# Substitutions in a nanobody designed against a UspA domain

The target was a UspA domain protein from Actinomycetes, possibly one domain of a longer chain, and the binder was a 112-residue nanobody. The structures and binding effects described here all came from modelling, and none was checked by experiment.

Target: MAAKRIVVGVDGSEESKRALRWAARQAQLVGAELELITAWDIPVTFGVPVYADDVDLADAARQVLQETVAEVLGERPAVPVRPTVVQGQPARALVEASKDAELLVVGSRGRGGIVGALLGSTSDYCIRHAKCPIVVLHGDRDA

Starting nanobody: EVQLVESGGGLVQAGGSLRLSCVASGITLRNNFTAWYRQPPGNERDWVATIYGESPSYADSVKGRFTVSRDNAKNTLYLQMNSLEPEDTATYYCWDFSKNIWGQGTLVTVSS

Numbering runs sequentially along each chain, without an antibody scheme. The nanobody sat across a target helix, the loop after it and a neighbouring strand. Its F33 (CDR1) lay against target V69, V81 and P83, and its F97 (CDR3) against target R62, L65, P83 and V85. In CDR2, Y52 rested on target V69 and P77. Binder R30, E54 and K63 formed salt bridges with target E75, R76 and E33, respectively.

## 1. S98R

S98R was predicted to bind better than the starting design. The CDR3 serine had only grazed target R62 and Q66, whereas arginine hydrogen-bonded to Q63 and lay against Q63 and Q66. The longer side chain probably helped by reaching across the helix surface. This mutant became the current lead.

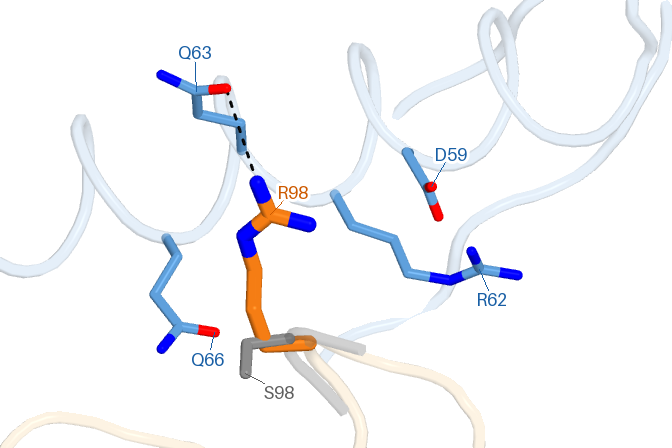
S98R near target D59, R62, Q63 and Q66, with the old side chain gray, the new one orange and target residues blue. Dashes in these pictures mark polar contacts in a single prediction; only those that persist from model to model count as bonds in the text.

## 2. N31R

Predicted affinity rose with N31R, in CDR1. Arginine kept the backbone hydrogen bond to target Q66 and the packing against E75, and replaced asparagine's hydrogen bond to E75 with a salt bridge. Binder Y52 also gained contact with E75. A positive charge plausibly suited this acidic spot on the loop, and R31 was carried forward.

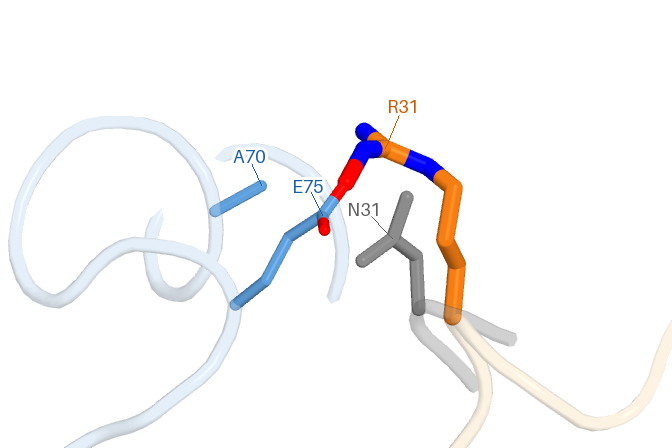
N31R beside target A70 and E75.

## 3. R31K

With R31K, predicted binding was essentially unchanged. Lysine kept the backbone hydrogen bond to target Q66 but lost both the packing and the salt bridge with E75. That suggested a nearby positive charge might be enough, without any particular pairing. The current lead retained R31.

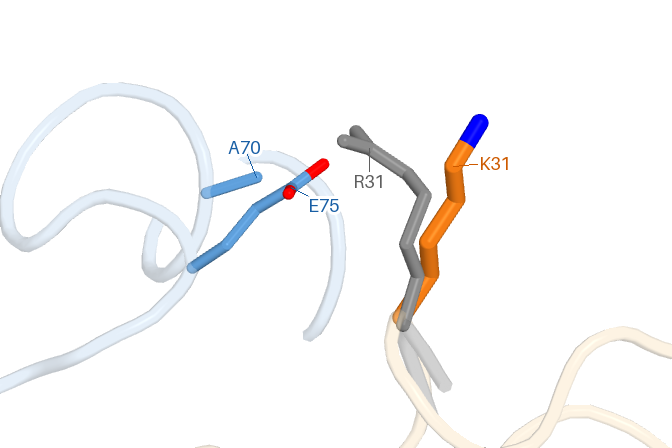
R31K with target A70 and E75.

## 4. R98L

R98L made no appreciable difference to predicted affinity. In the current lead, R98 had a salt bridge to target D59 as well as its hydrogen bond to Q63. Leucine gave up both, but lay against R62, Q63 and Q66. Covering the helix therefore seemed able to substitute for the polar bonds. R98 stayed.

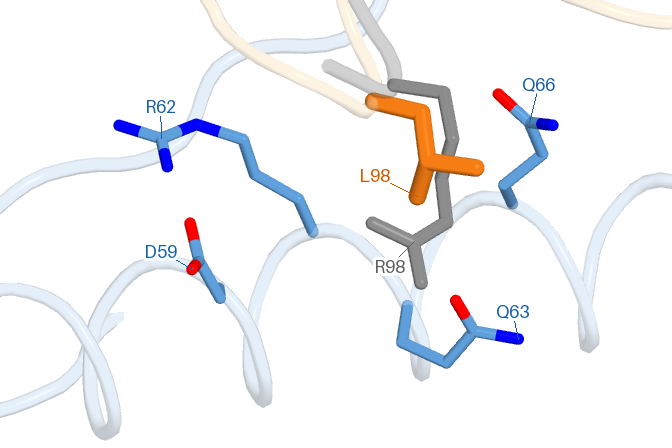
R98L among target D59, R62, Q63 and Q66.

## 5. T50W

T50W brought a predicted loss. The CDR2 threonine had made only marginal contact with target V81 and R82. Tryptophan hydrogen-bonded to the V81 backbone and pressed against R82 and P83, while binder F33 gained contact with target Q66 and binder S57 a hydrogen bond to target E33. These additions did not explain the loss, though so large a ring may have been awkward to accommodate. It was not kept.

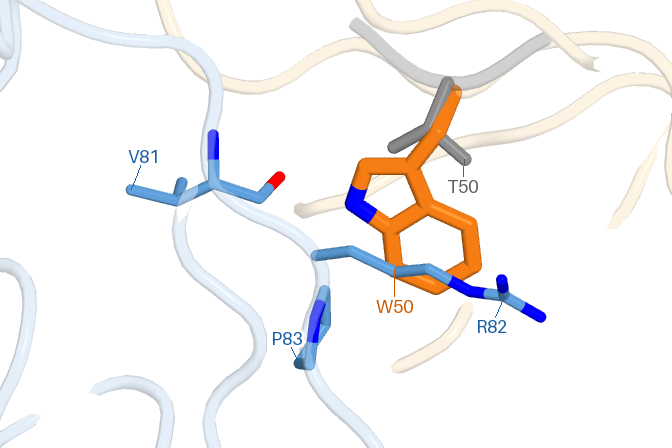
T50W against target V81, R82 and P83.

## 6. F97V

Predicted affinity fell sharply with F97V. The phenylalanine in CDR3 had spanned target R62, L65, P83 and V85, a largely nonpolar patch between helix and strand. With valine, the complex could not be modelled reliably. Valine is hydrophobic too, but was presumably too short to fill that space, and F97 remained.

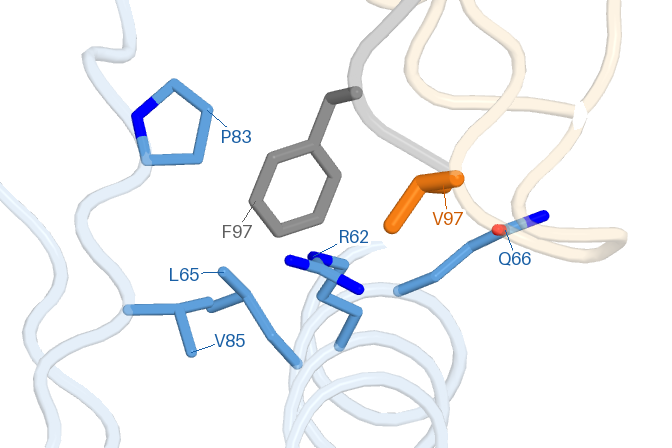
F97V with target R62, L65, Q66, P83 and V85.

## 7. T50V

T50V was predicted to bind worse. Valine, about the size of threonine but without its hydroxyl, made closer contact with target R82 and P83. Binder S57 again bonded to target E33, while binder R98 lost its salt bridge to target D59. These distant changes hinted at a shift in how the nanobody sat, but gave no clear cause. The current lead kept T50.

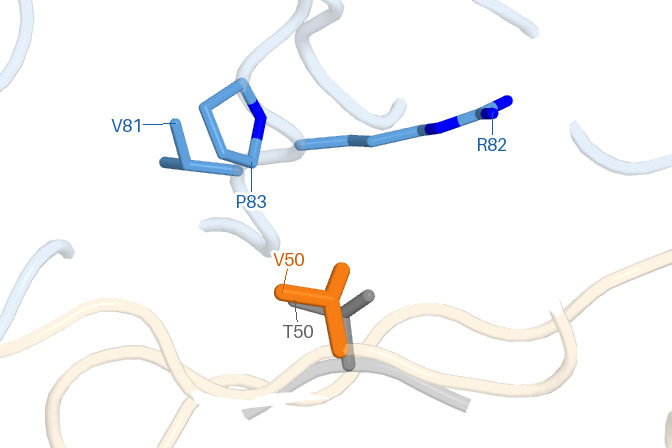
T50V beside target V81, R82 and P83.

## 8. F97D

F97D produced a large predicted loss, and no dependable binding arrangement emerged. Aspartate removed the ring and introduced a charge where phenylalanine had met target L65, P83 and V85. Even with target R62 nearby, an acid was no replacement. Together with valine, this suggested a need for nonpolar bulk, and the mutant was set aside.

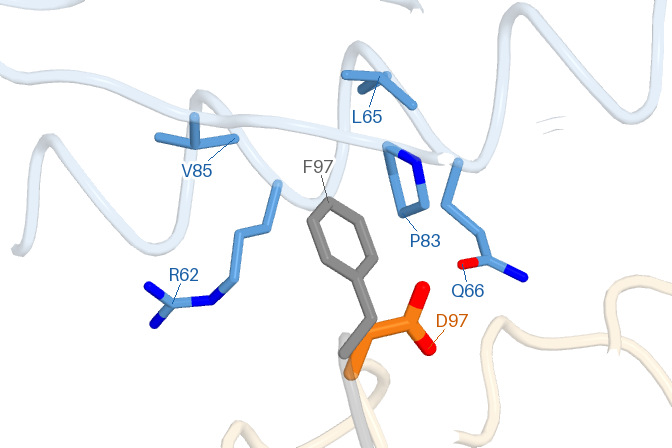
F97D, overlaid on the earlier design's pose, with target R62, L65, Q66, P83 and V85.

## 9. Y52W

Y52W gave a predicted gain. Like tyrosine, tryptophan rested on target V69 and P77 and hydrogen-bonded to the G74 backbone, but it traded contact with E75 for Q66 and A70. Binder N32 and F33 also gained contacts with target Q66, while binder R31 stopped packing against E75. The larger ring probably fitted better between helix and loop. This became the current lead.

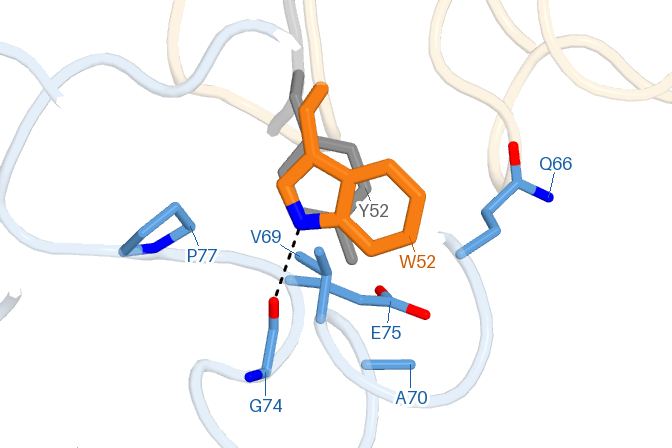
Y52W among target Q66, V69, A70, G74, E75 and P77.

## 10. F33Y

Predicted binding was greatly reduced by F33Y. This CDR1 phenylalanine had nestled against target Q66, V69, V81 and P83, with a backbone hydrogen bond to Q66. The tyrosine mutant could not be placed on the target with confidence. Its only addition was a hydroxyl, which likely had no room or no partner in this mostly hydrophobic site. F33 was retained.

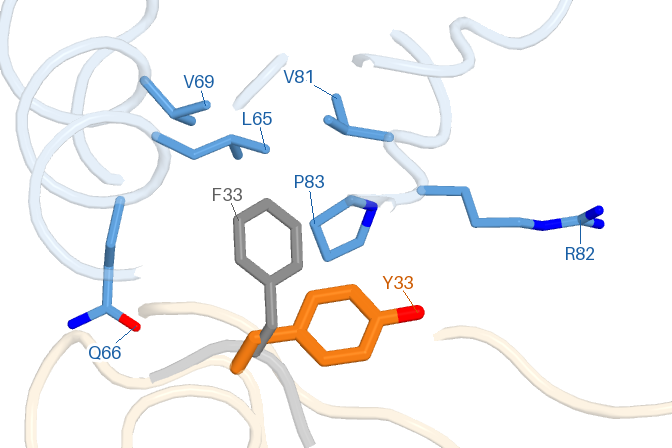
F33Y with target L65, Q66, V69, V81, R82 and P83.

## 11. G53M

Predicted affinity fell with G53M, in CDR2. Methionine lay against target E75, which glycine had scarcely reached. However, binder E54 lost its backbone hydrogen bond with E75, binder S55 lost its packing on target P77, and binder R98 came close to the like-charged target R62. Glycine may have allowed a turn that seated its neighbours well, and it stayed.

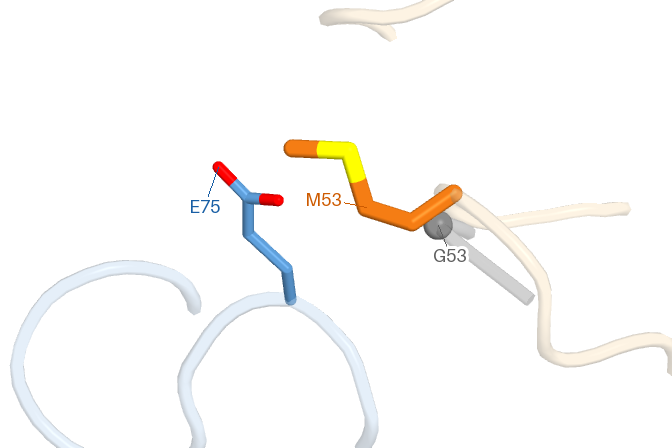
G53M next to target E75.

## 12. K99R

K99R left predicted binding about the same. The CDR3 lysine had only brushed target D59 and R62, and arginine merely brushed D59. Exchanging basic residues at the rim apparently offered little, so the current lead stood.

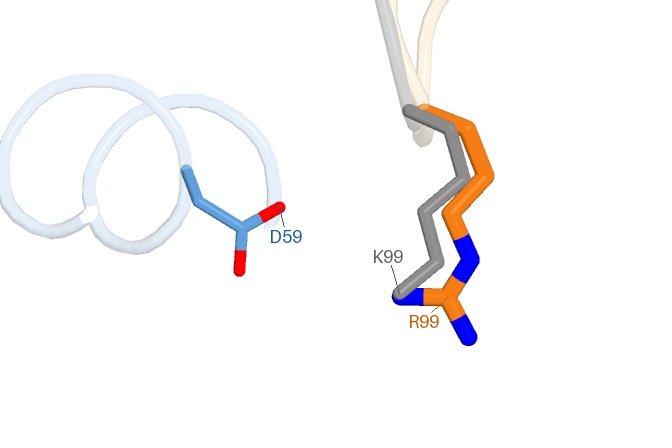
K99R near target D59.

## 13. T50I

Predicted binding was improved by T50I, which became the current lead. Threonine had only skimmed target V81 and P83, whereas isoleucine packed against P83. Unlike tryptophan and valine, it did so without pressing on target R82 or bringing binder S57 into a bond with target E33. A precise fit may thus have mattered more than hydrophobicity alone, although those earlier mutants lacked W52, so the comparison was imperfect.

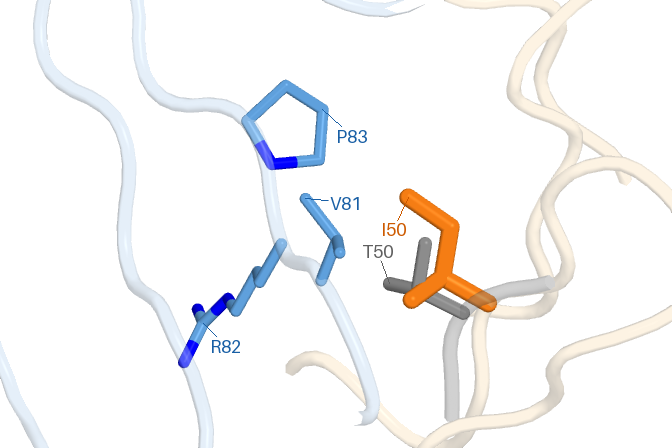
T50I against target V81, R82 and P83.

## 14. K99R

Repeated with I50 present, K99R was again predicted to be roughly neutral. Both lysine and arginine made only glancing contact with target R62, consistent with a peripheral position. K99 was kept.

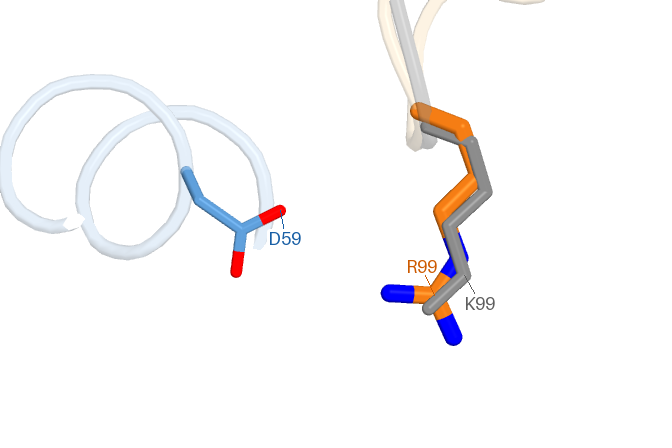
K99R and target D59.

## 15. S55T

S55T yielded no clear predicted gain or loss. The CDR2 serine had rested on target P77, and threonine did likewise while adding a hydrogen bond to its backbone. That bond may have been worth little in competition with water, and S55 remained.

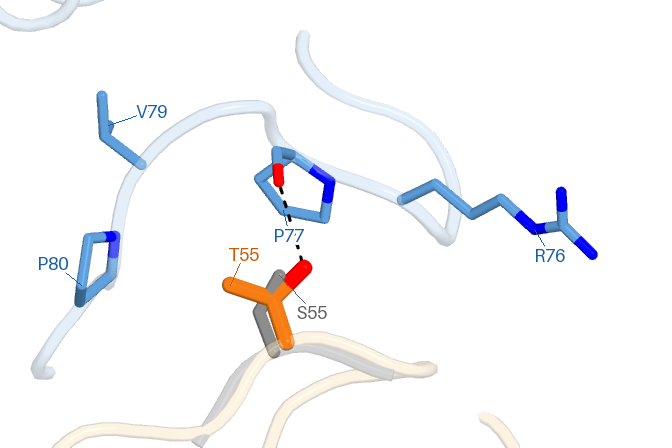
S55T with target R76, P77, V79 and P80.

## The resulting design

The best design combined N31R+T50I+Y52W+S98R. It was predicted to bind far better than the starting nanobody, with a confidently modelled interface.

Final nanobody: EVQLVESGGGLVQAGGSLRLSCVASGITLRRNFTAWYRQPPGNERDWVAIIWGESPSYADSVKGRFTVSRDNAKNTLYLQMNSLEPEDTATYYCWDFRKNIWGQGTLVTVSS

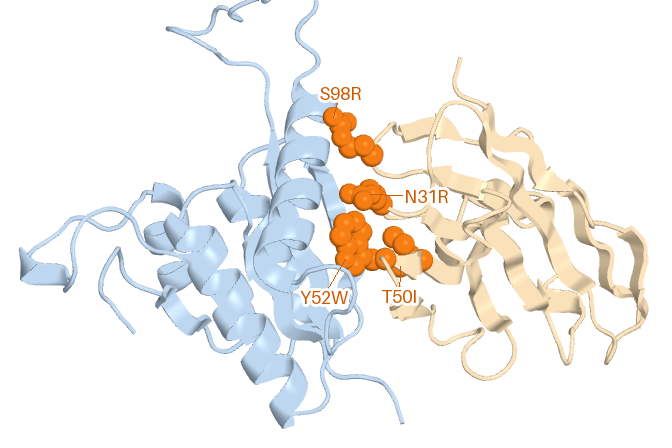
The whole final complex, with the target pale blue, the binder pale orange and side chains that differ from the start as orange spheres.

## What this target wants

The predictions favored a hydrophobic centre, with binder F33 and F97 covering target L65, V69, V81, P83 and V85. Beside them, they favored tryptophan at binder position 52, between target V69 and P77, and isoleucine at 50, against target P83.

The edges were more forgiving. Arginine or lysine suited binder position 31 near target E75, and arginine or leucine suited 98 along the helix, while conservative swaps at 55 and 99 changed little. The salt bridges from binder R30, E54 and K63 were present in the final model, but those positions were never varied.

The models argued against a small or acidic residue at binder position 97, a hydroxyl on the ring at 33, methionine in place of G53 and, at least alongside Y52, tryptophan or valine at 50. Extra contacts alone did not ensure better predicted binding.